# Substitutions in a minibinder against guanylate cyclase

The target is a guanylate cyclase from Bacillota.

Target sequence: MIDIKKTDCNKKEDFYIFLDRSISALLRDESDWLANLCNTTALIWDMMADINWVGFYLYKEGQLVCGPFQGKPACTRINIGEGVCGTAALIRESVLVQDVHAFPGHIACDSASNSELVVPLTNGDRIIGVLDIDSPLFSRFDQDDRLGFEKIVETILKYLSIPEKY

Starting binder sequence: RRRAFEIADDGERLRVDQRAVDDDGRETLLAHIQIYLDDDNELRIDVEYIDPDFRFSDRKAAFLNTLGESFAARARQ

Folding the sequences together gives this model.
Amino acid sequence: MIDIKKTDCNKKEDFYIFLDRSISALLRDESDWLANLCNTTALIWDMMADINWVGFYLYKEGQLVCGPFQGKPACTRINIGEGVCGTAALIRESVLVQDVHAFPGHIACDSASNSELVVPLTNGDRIIGVLDIDSPLFSRFDQDDRLGFEKIVETILKYLSIPEKY
Amino acid sequence: RRRAFEIADDGERLRVDQRAVDDDGRETLLAHIQIYLDDDNELRIDVEYIDPDFRFSDRKAAFLNTLGESFAARARQ
């Protein structure tokens, strides 16, 4: 009766444990921040189903600027407080959106995206950037995805050292 | 403890949940917000505080007001 469905429910927690360990292994032996962020997006892209964009926007001179990513070309610059990414950066909290078209001020960089999860990268009160994941499915992301990516961002931040000028 | 917003639209109202996660990974709902136009076509932002000690910071209150104004503009189309 439901072993497959129970496995599917448990798979998400197990999936994020495995993904976090895999990312940690990539980052622990490499010190270059750009290479580490590139490989992080590549690994997430390779292992996650039903996403159409994953990438970083990095805080630079008052804006979020597109960093390493996988998917179709995206907006180059996002103002703080604008769209899902800019909102997550402004409030320094994860933002989980079941339908991006209902989000006021949504920036439609890819019209095929229907749901989105954004997790901020912060050091205290200082915003470093955001990790942004989009899906062509509605409600693709739930609280298990959010918790999983919040842990992954913690892992990334252990190894992240972006110079002031790059 | 980490905090997050979840934003959903049910066709009439924009619903916003403020959540927190403790160090054990347990989630709690801190507040439930509903954004809608009342019978007089006026914007309402109703906040139900689930945790009696929780209150929104000025920054988050400003964001919720912006979210509400944008919702109202779209709903009045």
């Amino acid at each position: 009766m439901i072993d497959i469905k129970k496995t599917d429910c448990n798979k998400k927690e197990d999936f994020y444990i495995f993904l976090d360990r895999s990312i940690s292994a990539l980052l622990r032996d490499e010190s270059d921040w750009l290479a580490n962020l590139c490989n992080t997006t590549a690994l997430i892209w390779d292992m996650m189903a039903d996403i159409n964009w994953v990438g970083f926007y990095l805080y630079k001179e008052g804006q979020l600027v597109c960093g390493p990513f996988q998917g179709k070309p995206a907006c180059t610059r996002i103002n703080i407080g604008e769209g899902v990414c800019g909102t997550a950066a402004l409030i320094r909290e994860s933002v989980l959106v079941q339908d991006v078209h209902a989000f006021p001020g949504h920036i439609a960089c890819d019209s095929a995206s229907n749901s989105e999860l954004v997790v901020p990268l912060t050091n205290g009160d200082r915003i470093i950037g955001v990790l942004d994941i989009d899906s062509p499915l509605f409600s693709r992301f739930d609280q298990d995805d959010r918790l999983g990516f919040e842990k992954i961002v913690e892992t990334i931040l252990k190894y992240l050292s972006i110079p002031e000028k790059y | 403890r980490r905090r997050a917003f979840e934003i959903a639209d049910d066709g009439e109202r924009l619903r916003v949940d403020q959540r927190a996660v403790d160090d054990d990974g347990r989630e709690t709902l801190l507040a439930h917000i509903q954004i809608y136009l009342d019978d007089d076509n006026e914007l309402r932002i109703d906040v139900e505080y689930i945790d009696p000690d929780f209150r929104f910071s000025d920054r988050k209150a400003a964001f919720l007001n912006t979210l509400g104004e944008s919702f109202a503009a779209r709903a009045r189309q």

Every structure here, and every verdict on whether binding rises, falls or holds, is computed rather than measured.

## 1. Ser70→Arg

Is Ser70→Arg in the binder's helix an upgrade over the starting design? Yes, it is predicted to be a large one. Serine only rests against target Pro104. Arginine keeps that contact and hydrogen-bonds to the backbone of target Gly81, so its longer reach probably supplies an extra anchor. This candidate becomes the incumbent, the base for further substitutions.

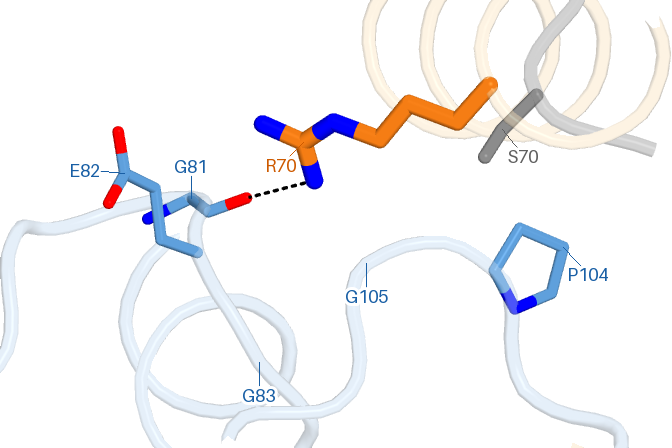
Ser70→Arg near target Gly81 and Pro104, with the old side chain gray, the new one orange and target residues blue. Each close-up shows one of several predicted models, with close polar atoms joined by dashes; the discussion ignores those that don't recur across predictions.

## 2. Leu14→Tyr

Does predicted binding go down with Leu14→Tyr? Yes, it drops sharply. Leucine, on the binder's second strand, lies against target Ala102 and Pro104. With tyrosine the complex cannot be modelled reliably, so crowding by the larger ring is only a guess. Leu14 stays.

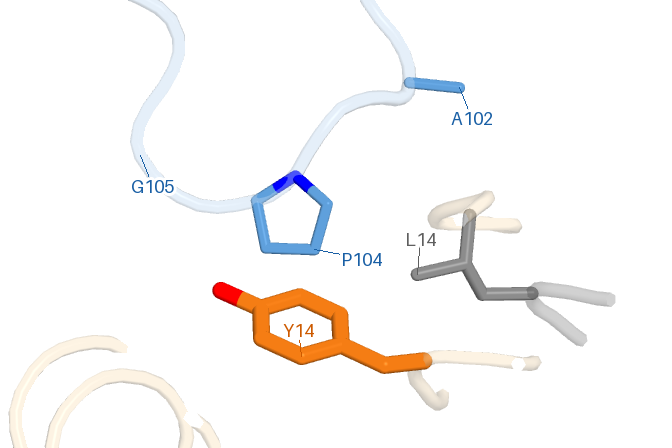
Leu14→Tyr beside target Ala102, Pro104 and Gly105.

## 3. Ile7→Val and Arg70→Ser

Is pairing Ile7→Val with Arg70→Ser a good idea or a bad one? A bad one: computed binding falls steeply. On the first strand, valine preserves isoleucine's backbone hydrogen bonds to target Leu96 and Gln98 and its contact with Phe103. Serine gives up the bond to target Gly81. That reversal could explain the fall, though valine's share is unknown. Neither is kept.

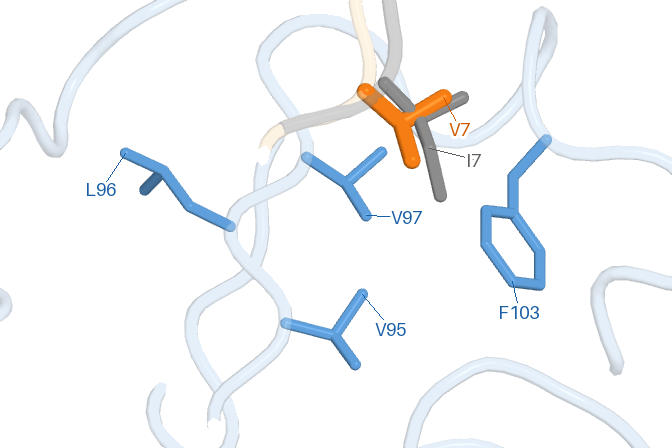
Ile7→Val among target Val95, Leu96, Val97 and Phe103.

## 4. Phe5→Leu

Does Phe5→Leu improve on the incumbent? Yes, it is a predicted upgrade. Both first-strand residues touch target Ile91 and pair with the backbone of Ser94 and Leu96. Elsewhere, binder Phe63 gains contact with target Leu90, while binder Arg59 stops packing against target Arg92. The smaller hydrophobic side chain may let the helix settle differently. Leu5 is carried forward.

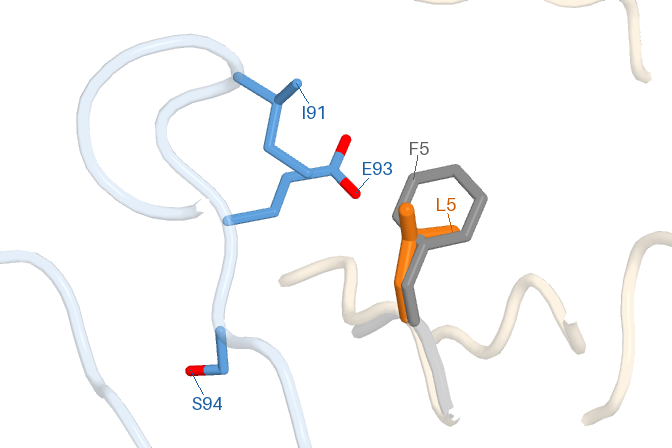
Phe5→Leu near target Ile91, Glu93 and Ser94.

## 5. Phe71→Arg

If Phe71→Arg is introduced, does modelled binding weaken? No, it holds about steady. Either helix residue leans on target Pro104, suggesting that arginine's hydrocarbon stem can stand in for the ring. The incumbent keeps Phe71.

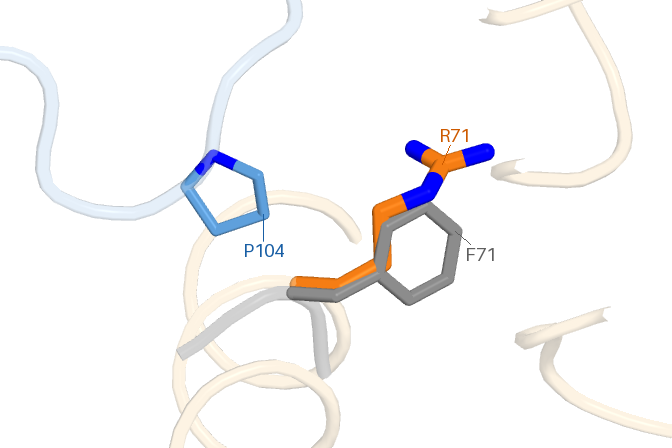
Phe71→Arg beside target Pro104.

## 6. Arg59→Tyr and Arg74→Tyr

Arg59→Tyr with Arg74→Tyr, both in the helix: good idea or bad? Bad, as predicted binding drops a long way. Arg59 touches target Leu90 near the like-charged Arg92, whereas Tyr59 packs against target Ile91 and bonds to its backbone. Tyr74 retains a hydrogen bond to the backbone of target His101 but loses arginine's bond and packing with target Ala102. Binder Lys60 also loses contact with target Ile91. Neither tyrosine can be blamed alone, and both are discarded.

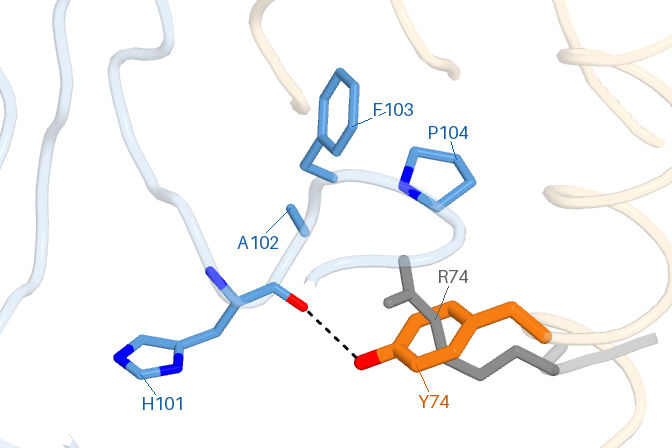
Arg74→Tyr along the target loop from His101 to Pro104.

## 7. Leu67→His

Is Leu67→His an upgrade? No, it is a computed downgrade. Leucine in the helix meets target Pro104, and histidine meets both Pro104 and Phe103, while binder Phe63 loses target Leu90. A polar ring probably suits this hydrophobic patch less well. Leu67 remains.

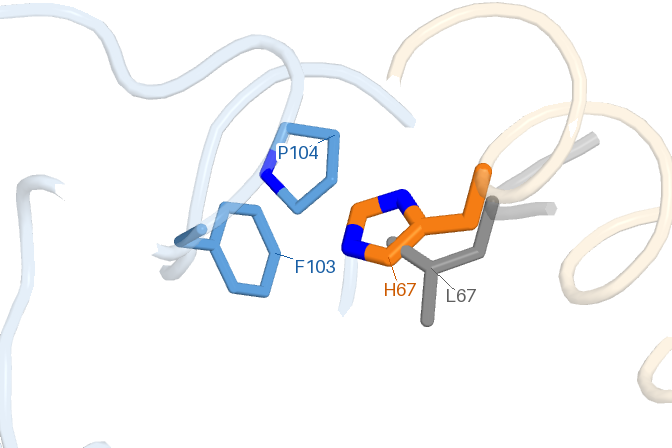
Leu67→His beside target Phe103 and Pro104.

## 8. Lys60→Val

Does Lys60→Val lower predicted binding? No, it raises it greatly. Lysine in the helix touches target Ile91 and forms a salt bridge with Glu93; valine keeps only the Ile91 contact. Among other shifts, binder Arg3 gains a backbone hydrogen bond with target Ser94, and binder Arg59 reaches target Ile91. A compact nonpolar group may let the strands pair more fully, outweighing the lost bridge. Val60 joins the incumbent.

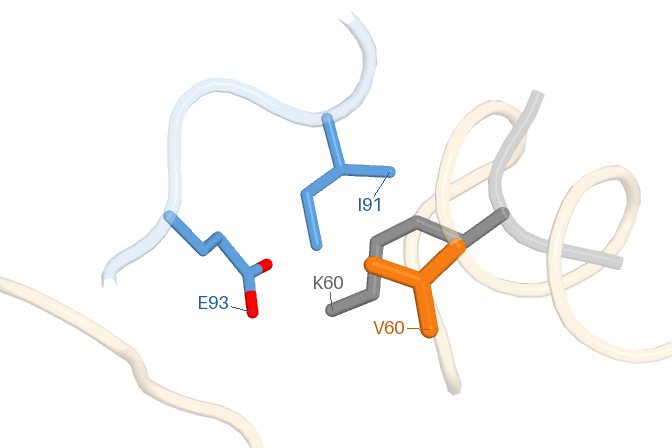
Lys60→Val near target Ile91 and Glu93.

## 9. Ala4→Thr

Is Ala4→Thr a good move or a poor one? A poor one, with much weaker binding expected. Both first-strand residues contact target Ser94 and Arg146, and threonine adds a hydrogen bond to the latter. However, binder Arg3 loses its backbone bond to target Ser94, suggesting that the branched side chain disturbs strand pairing. Ala4 stays.

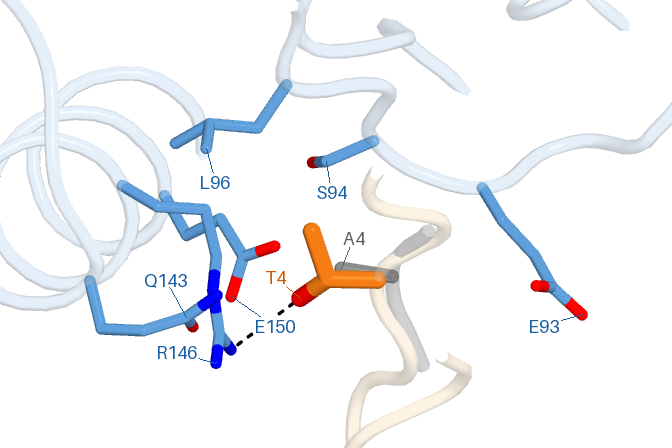
Ala4→Thr among target Ser94, Leu96 and Arg146.

## 10. Ile7→Met

Is Ile7→Met a step up from the incumbent? No, it is predicted to be a sideways move. Methionine keeps the backbone bonds to target Leu96 and Gln98 and the packing against Phe103, apparently filling the same hydrophobic role. Binder Phe63 and Arg74 each shed some packing at no evident cost. Ile7 is retained.

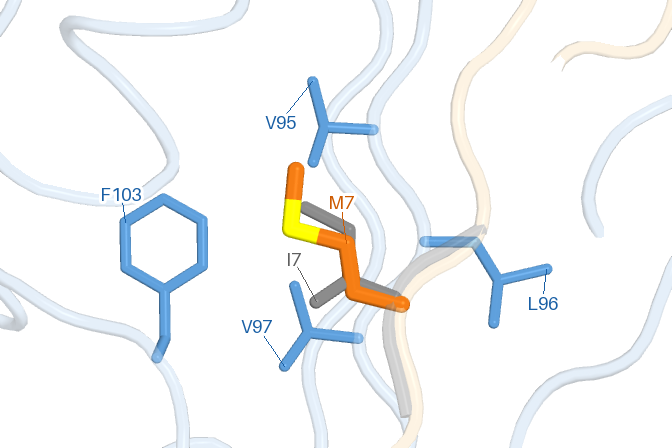
Ile7→Met among target Val95, Leu96, Val97 and Phe103.

## 11. Asp9→Pro and Glu27→Ala

With Asp9→Pro and Glu27→Ala together, does computed binding go down? No, it goes up. On the first strand, proline keeps aspartate's contact with target Ala102 and adds Asp99. On the third, alanine still touches target Gln143 but gives up glutamate's contact with Leu147 and salt bridge with Arg146. That target arginine now bonds to the backbone of binder Arg2. Removing a negative charge near target Asp99 may help, but neither substitution is tested alone. Both are carried forward.

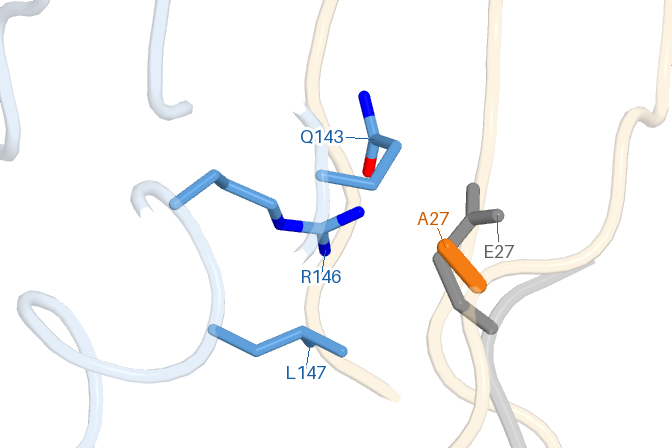
Glu27→Ala near target Gln143, Arg146 and Leu147.

## 12. Arg74→Phe

Arg74→Phe: good idea or bad? Neither, really, as modelled binding stays about level. Arginine hydrogen-bonds to the backbone of target His101, while phenylalanine finds no lasting partner. That bond seems to contribute little. The incumbent stands.

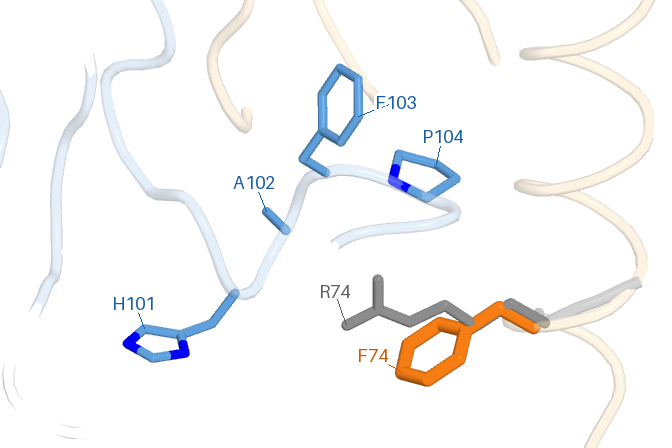
Arg74→Phe by the target loop from His101 to Pro104.

## 13. Arg59→Asp

Is Arg59→Asp an upgrade? No, the prediction is roughly a tie. In the incumbent, Arg59 forms a salt bridge with target Asp125 but sits close to the positive Arg92. Aspartate bridges to target Arg92 instead, and both residues touch Ile91. The two arrangements appear comparable, and Arg59 stays.

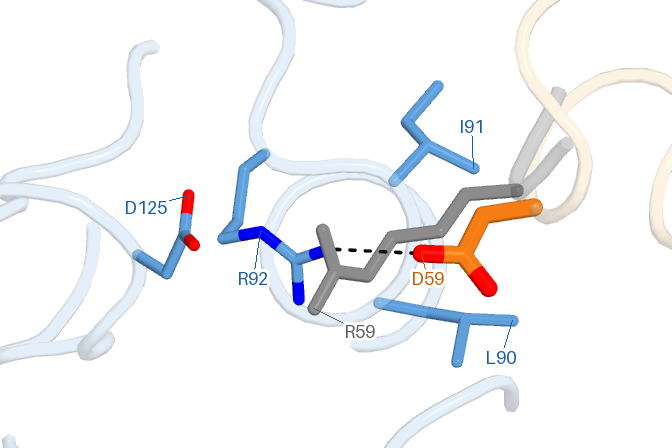
Arg59→Asp near target Ile91, Arg92 and Asp125.

## 14. Arg74→Glu

Does predicted binding fall with Arg74→Glu? No, it is essentially unchanged. Glutamate trades the bond to target His101 for one to the backbone of Gly105, plus contact with Pro104. This helix position seems to accept either charge. Arg74 remains.

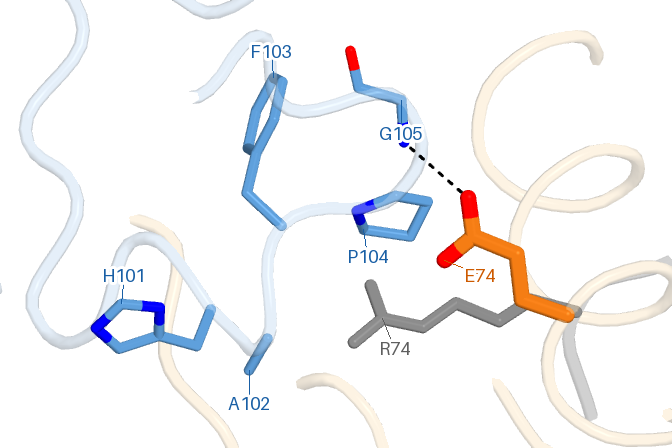
Arg74→Glu near target His101, Pro104 and Gly105.

## 15. Gln18→Arg

Does Gln18→Arg help or hurt? It hurts, lowering expected affinity. Glutamine on the second strand hydrogen-bonds to target Glu93, and arginine turns this into a salt bridge. Yet binder Arg3 loses contact with that glutamate, and binder Phe63 shifts from target Phe103 to Leu90. Accommodating the longer side chain may cost more than the bridge returns. Gln18 is kept.

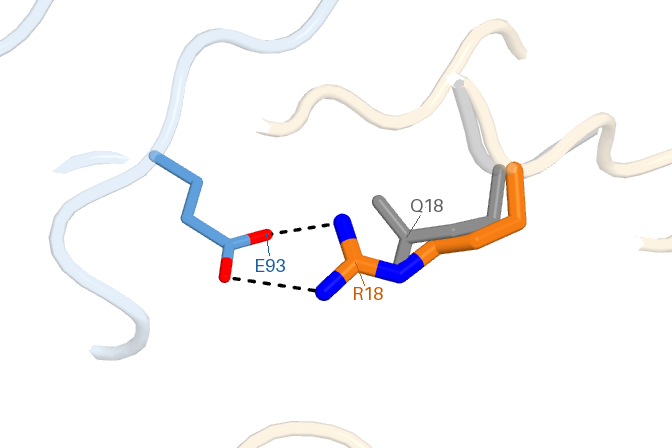
Gln18→Arg beside target Glu93.

## 16. Ala4→Val and Arg74→His

Is Ala4→Val with Arg74→His an upgrade? No, it is a predicted downgrade. Valine keeps alanine's contacts with target Ser94 and Arg146, while histidine loses the bond to target His101. Some contacts form elsewhere, but binder Arg2 loses its bond to target Arg146 and its packing against Glu150. Given threonine's result and the tolerance at position 74, branching at position 4 is the likelier cause, though it is not isolated. Neither is adopted.

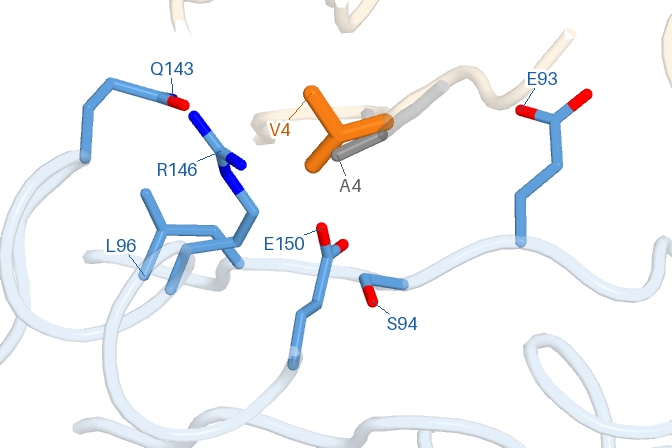
Ala4→Val among target Ser94, Arg146 and Glu150.

## What this target wants from a binder

Candidate 11 is the best overall, with far stronger predicted binding than the start. It carries Phe5→Leu, Asp9→Pro, Glu27→Ala, Lys60→Val and Ser70→Arg.

Final binder sequence: RRRALEIAPDGERLRVDQRAVDDDGRATLLAHIQIYLDDDNELRIDVEYIDPDFRFSDRVAAFLNTLGERFAARARQ

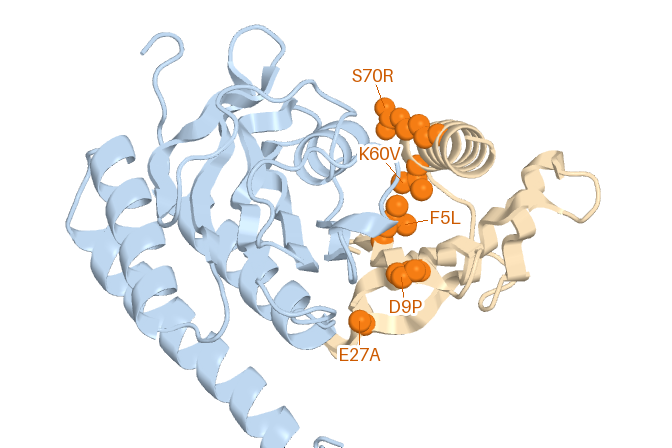
The final complex, with the target pale blue, the binder pale orange and side chains that differ from the start as orange spheres.

The predictions favor a first strand paired through binder positions 5 and 7 with the backbone of target Ser94, Leu96 and Gln98. They prefer small alanine at 4, leucine over phenylalanine at 5, and isoleucine or methionine at 7. Binder Pro9 and Ala27 are favored as a pair.

In the binder's helix, they favor compact, nonpolar Val60 against target Ile91, hydrophobic Leu67 against target Pro104, and long Arg70 reaching target Gly81. Binder positions 59, 71 and 74 tolerate the single substitutions tried.

On the binder, the predictions argue against branching at 4, tyrosine at 14, arginine at 18, histidine at 67, and tyrosines at 59 and 74 together. An added hydrogen bond or salt bridge can accompany weaker predicted binding when nearby pairing or packing is lost.